Mutating a nanobody against an Actinidia eriantha repeat protein

The target is pentatricopeptide repeat-containing protein At5g27270-like isoform X1, from Actinidia eriantha.

Target sequence: MLQAGKLRDAANIYECMLSSGVLPSFQTYSIVISVYGQGRNLNKAVEIFNMARSTGVSLDEKAYSNLICCYGKDGKGHEASHMFGKMQEEGMKPGKVSYNIMLNVYATAGLYGEATELFLSHGER

Starting nanobody, the first reference: EVQLVESGGGLVQAGGSLRLSCVASGIILSKSSMAWYRQPPGNERDWVATIFRDRISYADSVKGRFTVSRDNAKNTLYLQMNSLEPEDTATYYCWDEIKFIWGQGTLVTVSS

Modelled complex:
């Protein structure tokens, strides 16, 4: 309920910035991606992610983790793993939080064997 | 050091077939969840198929035309592509969904 109002406000601000010719900061992109992801609008979250990358804005691990989580909530575990790979290609070293998000993504998608193997490969970190 | 090396790409006419290979070193493919992705020109990588243990899943766009298999003795992942269409033109990558390692890719061009 509070989150629905937050989603509408964030989306309105973002659209207003674009229509006014103002380029969003990486923080703005990260917040808007998270808001659309929490609202279960994966398509819009991905669109904004691609826009940020096309404008040369460097996204942080938090933005990638939010998008990974969004893919997981949509049952797209394979695509979530791909997004994890993109984070690495950007030169980031995923931390414990990012690995735990992937574990949860696999488990929630019913990919329990994959979650087990991921845990065994990285659980000692 | 972990490496994934794809091969078998090339030019093929529509309706044709091609078999891609992904040879792994530094990891044991049978213990991992292995996927094929493809990147059409000017687009993002799209999931194609995944094999984990005895479970294989395919993207809707390739079901019935593509078959994933694994040769554990050769530590090699395969993608058999049949009934190829021009929209299948892409660079094909193997991907380790546990270790998060990409191969270098192999180009497949399907001409009409």
């Amino acid at each position: 309920m509070l989150q629905a109002g937050k989603l509408r406000d964030a989306a309105n601000i973002y659209e207003c910035m674009l229509s006014s010719g103002v380029l969003p900061s990486f923080q703005t992109y990260s917040i808007v991606i998270s808001v659309y992801g929490q609202g279960r609008n994966l398509n819009k979250a991905v669109e904004i992610f691609n826009m940020a990358r096309s404008t040369g804005v460097s996204l942080d691990e938090k933005a990638y983790s939010n998008l990974i989580c969004c893919y997981g909530k949509d049952g797209k575990g394979h695509e979530a793993s791909h997004m994890f790979g993109k984070m690495q290609e950007e030169g980031m070293k995923p931390g414990k939080v990012s690995y735990n998000i992937m574990l949860n993504v696999y488990a929630t998608a019913g990919l329990y064997g994959e979650a087990t193997e991921l845990f065994l490969s990285h659980g000692e970190r | 050091e972990v490496q994934l090396v794809e091969s078998g790409g090339g030019l093929v006419q529509a309706g044709g077939s091609l078999r891609l290979s992904c040879v792994a070193s530094g990891i044991i493919l049978s213990k991992s969840s292995m996927a094929w992705y493809r990147q059409p020109p000017g687009n993002e990588r799209d999931w194609v198929a995944t094999i984990f243990r005895d479970r294989i899943s395919y993207a809707d766009s390739v079901k019935g035309r593509f078959t994933v298999s694994r040769d554990n003795a050769k530590n090699t992942l395969y993608l058999q592509m049949n009934s190829l269409e021009p929209e299948d033109t892409a660079t094909y990558y193997c991907w380790d969904e546990i270790k998060f390692i990409w191969g270098q890719g192999t180009l497949v061009t399907v001409s009409s």

All structures and binding outcomes here are computer predictions, not measurements.

Binder I98, in CDR3, lies against target E114 and E117, and its backbone hydrogen-bonds to target H122. Does I98W do anything to binding at all?

Prediction: Yes, it greatly weakens predicted binding. The mutant cannot be placed reliably on the target, so its contacts are unknown. The indole may be too bulky for the space isoleucine fills.

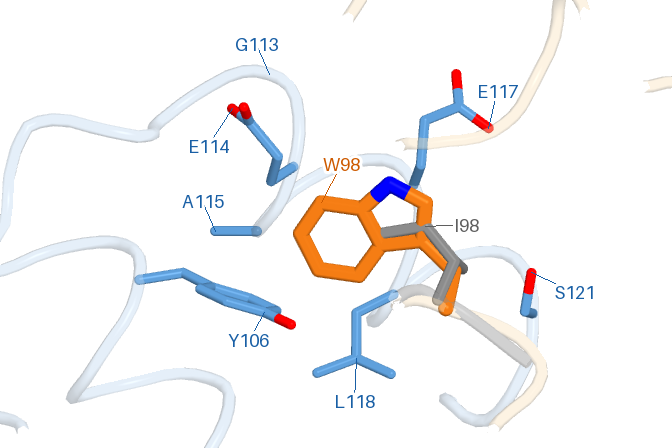
I98W overlaid on the reference pose, with the old side chain gray, the new one orange and target residues, including E114 and E117, blue. Each close-up shows one of several predicted models, with close polar atoms joined by dashes; the discussion ignores those that don't recur across predictions.

In CDR2, binder F52 rests on target G113, E114 and E117, while binder R55 forms a salt bridge with E114. Would F52W with R55L be considered an affinity-maturing change?

Prediction: No, modelled affinity erodes sharply, and no dependable pose emerges. Leucine cannot keep the salt bridge and tryptophan may crowd the helix, but their effects cannot be separated.

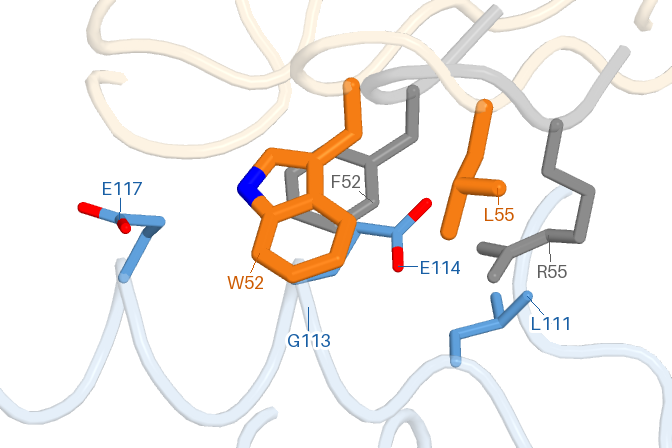
F52W and R55L beside target G113, E114 and E117.

F52S alone removes the ring that covers target G113, E114 and E117. Can you explain what it does to binding?

Prediction: It impairs computed binding and leaves the pose uncertain. Serine is probably too small to replace the ring's broad contact with the helix.

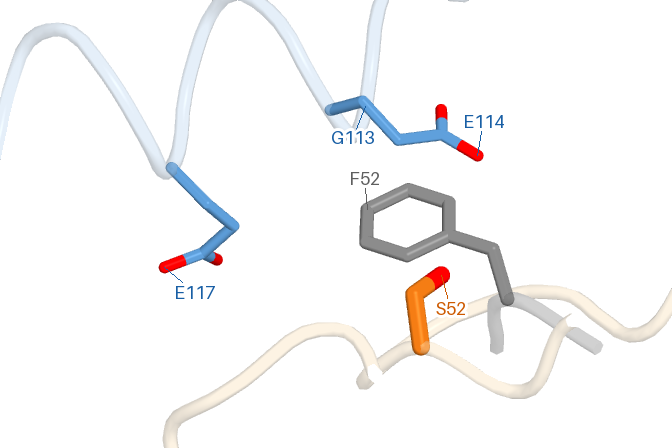
F52S beside target G113, E114 and E117.

Binder S33 grazes target E114, binder I98 leans on target E114 and E117, and binder K99 just reaches target S121. Is the combination S33F, I98M and K99N harmful or helpful?

Prediction: Very harmful, apparently. With no trustworthy pose, contacts cannot explain the predicted loss, though a large ring at position 33 might not fit.

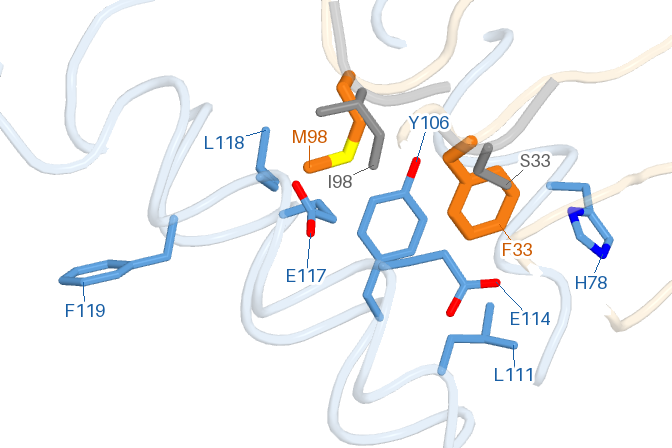
I98M and S33F overlaid on the reference pose near target H78, E114 and E117.

Binder F100 touches target S81, F84 and L118, while its neighbours I98 and K99 face the target helix bearing E114, E117 and S121. What do I98Y, K99S and F100Y do to binding?

Prediction: They weaken modelled binding severely, and the binder finds no convincing placement. The tyrosines may add bulk or bury hydroxyls where neither is welcome.

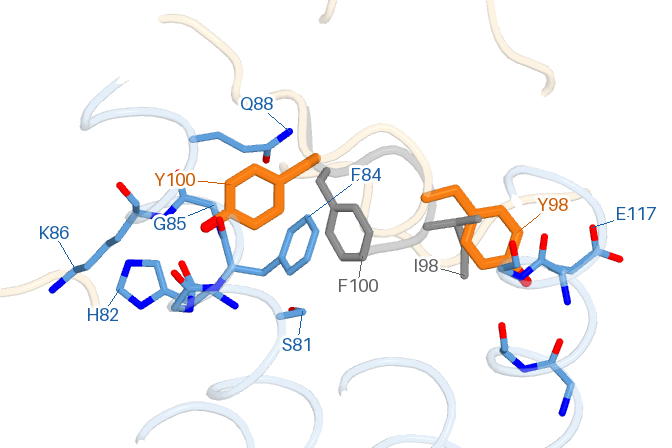
F100Y and I98Y overlaid on the reference pose near target F84, E114 and L118.

Binder W95 hydrogen-bonds to target S81 and lies over S81, H82 and G85. If we swap in W95A, with I98Y and K99N opposite target E114, E117 and S121, does the binder hold on any differently?

Prediction: Yes, it is expected to lose much of its hold. The pose is unresolved. Alanine gives up a large contact surface, but any of the three mutations could contribute.

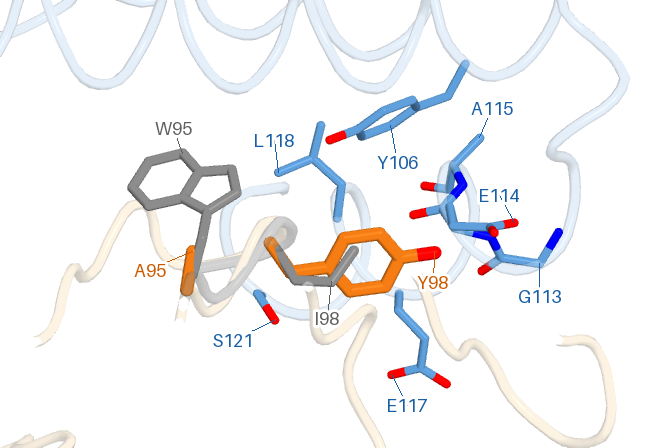
I98Y and W95A overlaid on the reference pose, with target Y106, E114 and E117.

W95Y puts a smaller aromatic at the position facing target S81, H82 and G85. Does it do anything to binding at all?

Prediction: Yes, it strengthens predicted binding, and this mutant becomes the reference. Y95 keeps the hydrogen bond to target S81 and adds bonds to the backbone of S81 and G85. The backbones of binder K99 and F100 now bond to target Q88, and F100 reaches target Y106. The slimmer ring seems to let CDR3 settle better, outweighing losses that include the salt bridge from binder R53 to target E117.

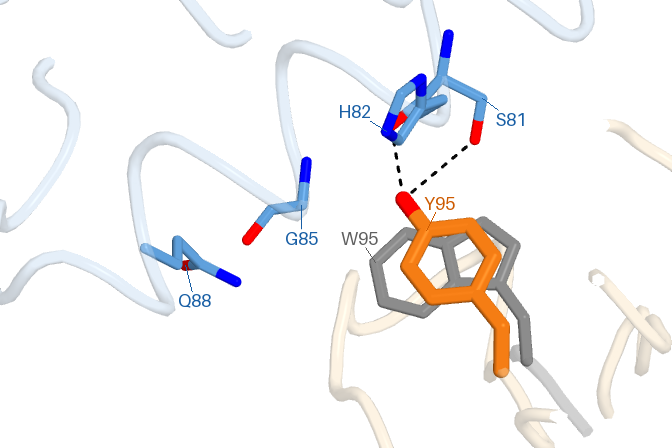
W95Y beside target S81, H82, G85 and Q88.

Binder D54, in CDR2, makes no lasting contact with the target. Would D54E count as affinity maturation?

Prediction: No, computed affinity stays flat, and the reference keeps D54. Glutamate preserves the charge and also stays off the target. Binder R53 regains its bridge to target E117, without evident benefit.

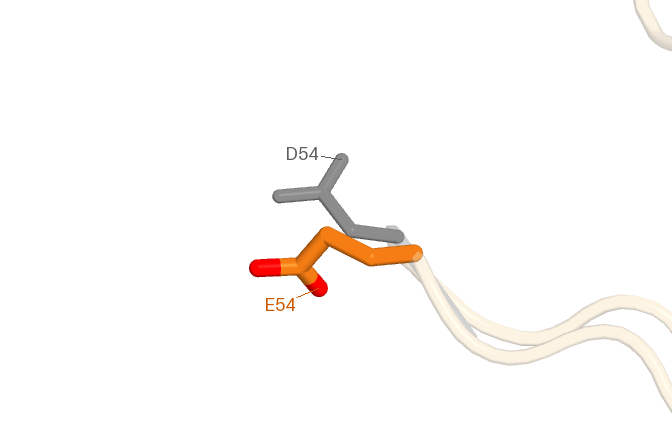
D54E, with no target residue near enough to draw.

Binder I56 and S57 also lack steady target contacts. How would you explain the effect of I56L with S57D?

Prediction: The pair enhances modelled binding, and both mutations enter the reference. Neither new residue engages the target, so the contacts do not explain the gain.

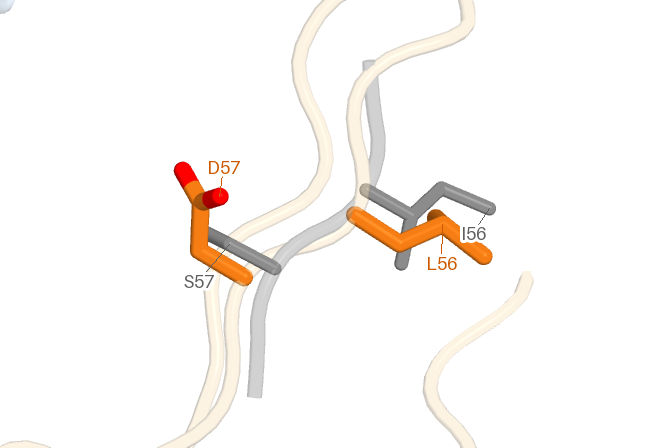
S57D and I56L, with no target residue near enough to draw.

Binder T50 now only brushes target H78 and E114. Is T50G harmful or helpful?

Prediction: Harmful, apparently, so T50 stays. In the model, glycine makes no steady contact. Binder F52 regains target E117, but binder S33 lets go of target E114 and binder W102 loses its bond to the target's G85 backbone. Threonine may help support the surrounding binding surface.

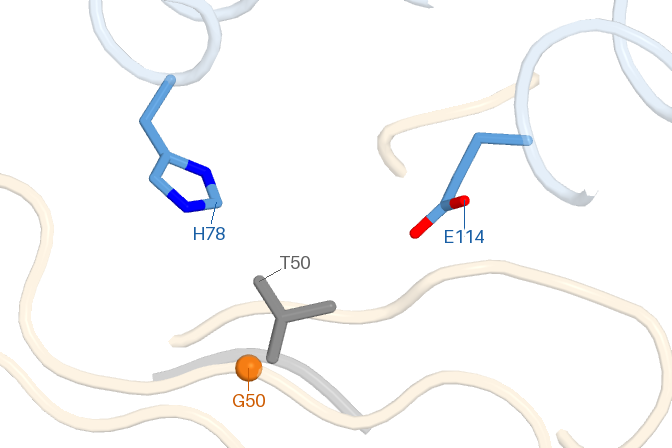
T50G beside target H78 and E114.

In CDR1, binder L29 has no steady contact and K31 skims target E117. Binder E97 hydrogen-bonds to target H78 and, through its backbone, to target Y106, but sits near the like charge of target E114. What do L29I, K31R and E97N do to binding?

Prediction: They strengthen predicted binding, and all three join the reference. N97 keeps the Y106 bond and trades target H78 for S81, while contacts at positions 29 and 31 are unchanged. Relief of charge repulsion is a likely reason, although E97N is not tested alone.

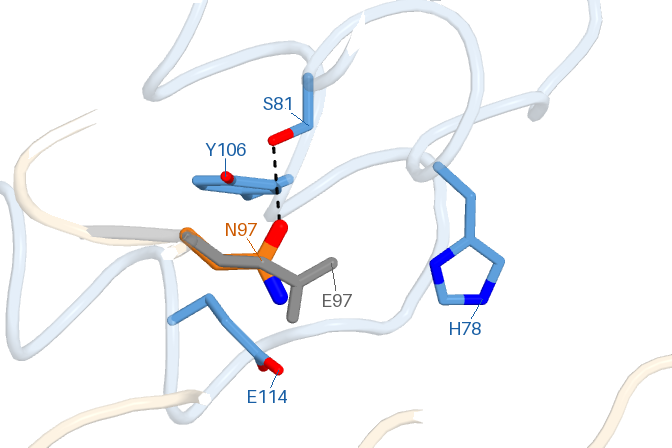
E97N among target H78, S81, Y106 and E114.

Binder Y95 bonds to target S81 and covers G85, binder I98 meets target E114 and E117, and the binder's K99 backbone bonds to target Q88. If we swap in Y95A, I98Y and K99H, does the binder hold on any differently?

Prediction: Yes, its computed hold is far weaker. Y98 still meets both glutamates, but A95 and H99 make no steady contact, and binder N97 loses its bonds to target S81 and Y106. The changes probably unseat CDR3.

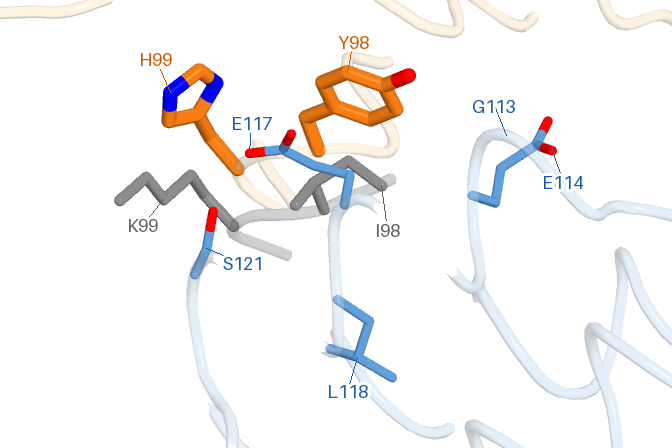
I98Y and K99H near target E114, E117 and S121.

Binder F100 nestles among target F84, Y99, M102, Y106 and L118, while binder R31 hardly reaches target E117. Does R31K with F100L do anything to binding at all?

Prediction: Yes, it weakens modelled binding drastically. L100 keeps the backbone bond to target Q88, but of that cluster it touches only F84, and K31 has no steady contact. An underfilled hydrophobic pocket seems the likelier cause.

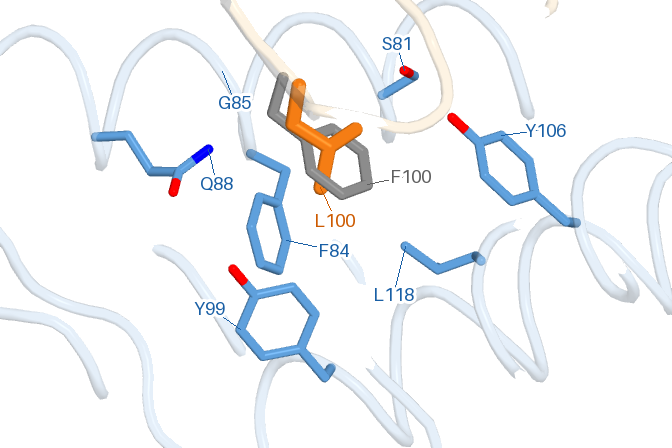
F100L among target F84, Y99, Y106 and L118.

Binder Y95 and N97 both hydrogen-bond to target S81, and binder R31 lies at the edge of target E117. Would R31G, with the reversions Y95W and N97E, be considered affinity-maturing?

Prediction: No, it erodes predicted affinity. G31 remains marginal. W95 bonds to the side chain of target S81 but not its backbone, and the binder's backbone bonds to target Q88 disappear. E97 regains target H78 but again sits near E114. A poorer CDR3 fit and renewed repulsion may both contribute.

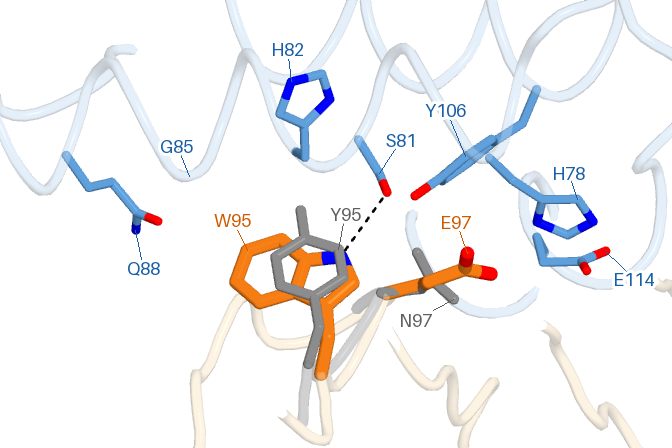
Y95W and N97E near target H78, S81, Q88 and E114.

Binder F52 covers target G113 and E114, binder R55 pairs with that glutamate, and binder F100 fills the hydrophobic pocket. Can you explain what F52Y, R55M and F100H do to binding?

Prediction: They impair computed binding heavily, and the binder adopts a different pose. Y52 moves to target H82, M55 has no steady partner, and H100 bonds to target Y106 while touching only Y106 and L118. Losing both a salt bridge and a nonpolar anchor plausibly dislodges the binder.

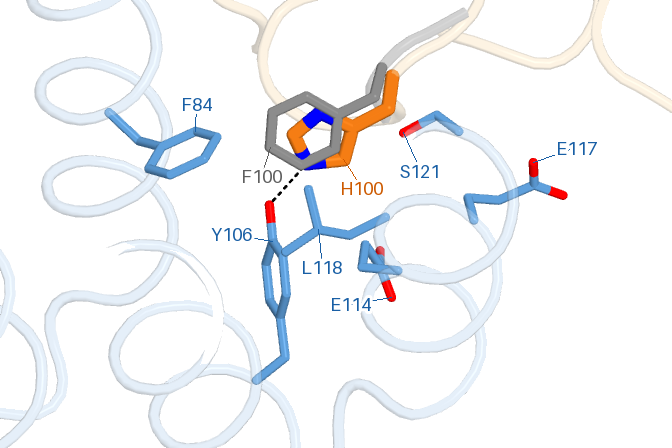
F100H near target F84, Y106 and L118, with the reference binder overlaid on the mutant's pose.

Binder R31 grazes target E117, binder L56 has no steady contact, and binder Y95 sits on target S81 and G85. Is the set R31K, L56E and Y95W harmful or helpful?

Prediction: Decidedly harmful, apparently. In the model, K31 and E56 gain no contacts, W95 lacks the bond to the target's S81 backbone, and binder K99 and W102 lose their bonds to target Q88 and G85. This fits a preference for tyrosine at 95, though the other mutations may add to the loss.

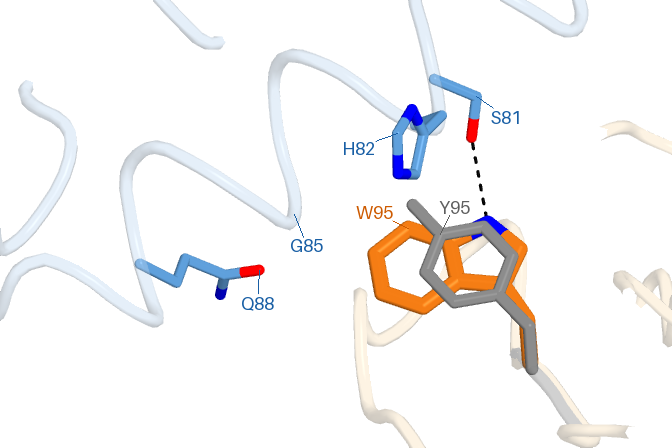
Y95W beside target S81, H82, G85 and Q88.

Binder S33 touches and hydrogen-bonds to target E114, and binder K99 bonds through its backbone to target Q88. What do S33N and K99T do to binding?

Prediction: They weaken predicted binding substantially. Both new residues keep those contacts, and binder R31 gains a salt bridge to target E117. However, binder framework residues Y37 and W47 lose contacts with target H78, and binder R45 leaves target H82. The cost may lie in this disturbance of the framework.

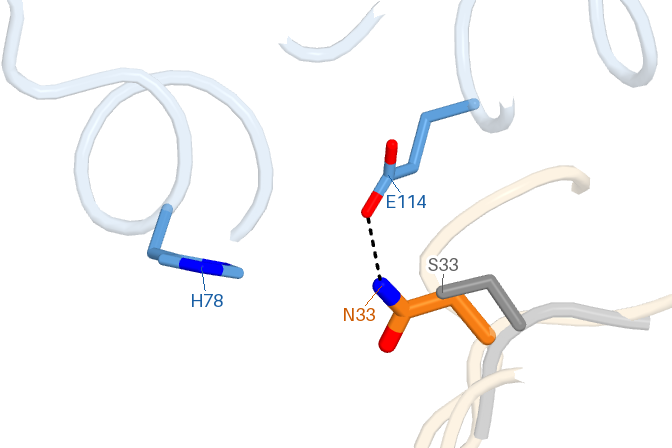
S33N beside target H78 and E114.

Binder F52 rests on target G113 and E114. If we swap in F52Y alone, does the binder hold onto the target any differently?

Prediction: Not really; the expected hold is about the same, and the reference keeps F52. Y52 stays on target G113 and exchanges E114 for contact and a hydrogen bond with E117, apparently an even trade.

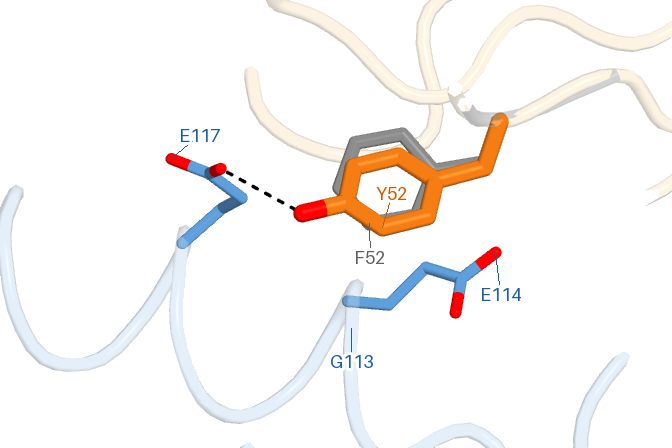
F52Y beside target G113, E114 and E117.

Binder R31 lightly touches target E117, while binder Y95 bonds to target S81 and lies against G85. Does R31E with Y95P do anything to binding at all?

Prediction: Yes, it greatly weakens modelled binding. P95 makes no steady contact, binder N97 loses its bond to target S81, and E31 still grazes target E117. The missing ring is a likely cause, perhaps compounded by backbone strain from proline or repulsion between the glutamates.

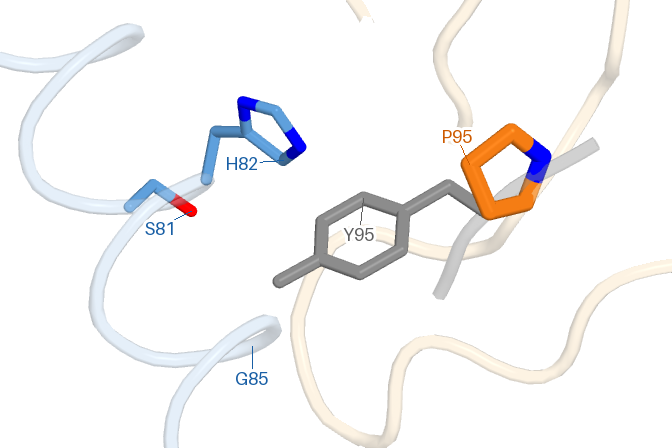
Y95P beside target S81, H82 and G85.

The best design carries L29I, K31R, I56L, S57D, W95Y and E97N. Its predicted binding is far better than that of the starting nanobody, and its interface is modelled with confidence.

Final sequence: EVQLVESGGGLVQAGGSLRLSCVASGIIISRSSMAWYRQPPGNERDWVATIFRDRLDYADSVKGRFTVSRDNAKNTLYLQMNSLEPEDTATYYCYDNIKFIWGQGTLVTVSS

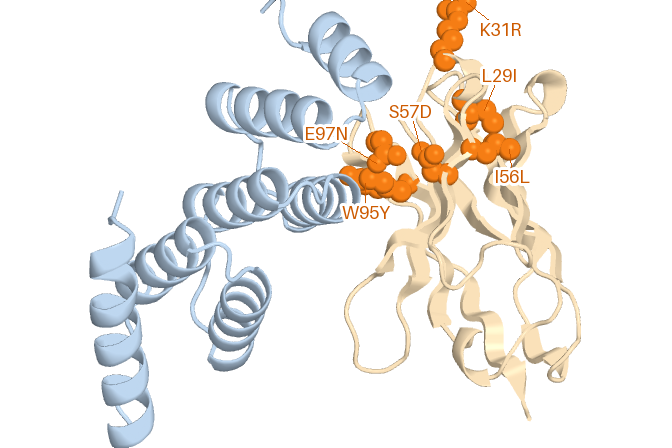
The final complex, with the target pale blue, the binder pale orange and side chains that differ from the start as orange spheres.

What does this target want from a binder? The predictions favor a CDR3 anchored by two rings: tyrosine at 95, bonding to target S81 and lying over G85, and phenylalanine at 100, filling the pocket of target F84, Y99, M102, Y106 and L118. Between them they favor isoleucine at 98 and, on evidence from combined mutations, neutral asparagine at 97.

Around the target's acidic E114 and E117, the favored binder has a small serine at 33, phenylalanine or tyrosine at 52 and arginines at 53 and 55. It keeps T50 and includes the pair L56 and D57, whose benefit is unexplained. Binder Y37, E44, R45, W47 and W102, never mutated here, line the target helix from H78 to E89.

The predictions argue against tryptophan at binder positions 95 and 98, serine at 52 and glycine at 50. Less directly, they discourage removing the ring at 95, replacing F100, enlarging S33 or placing a negative charge beside target E114.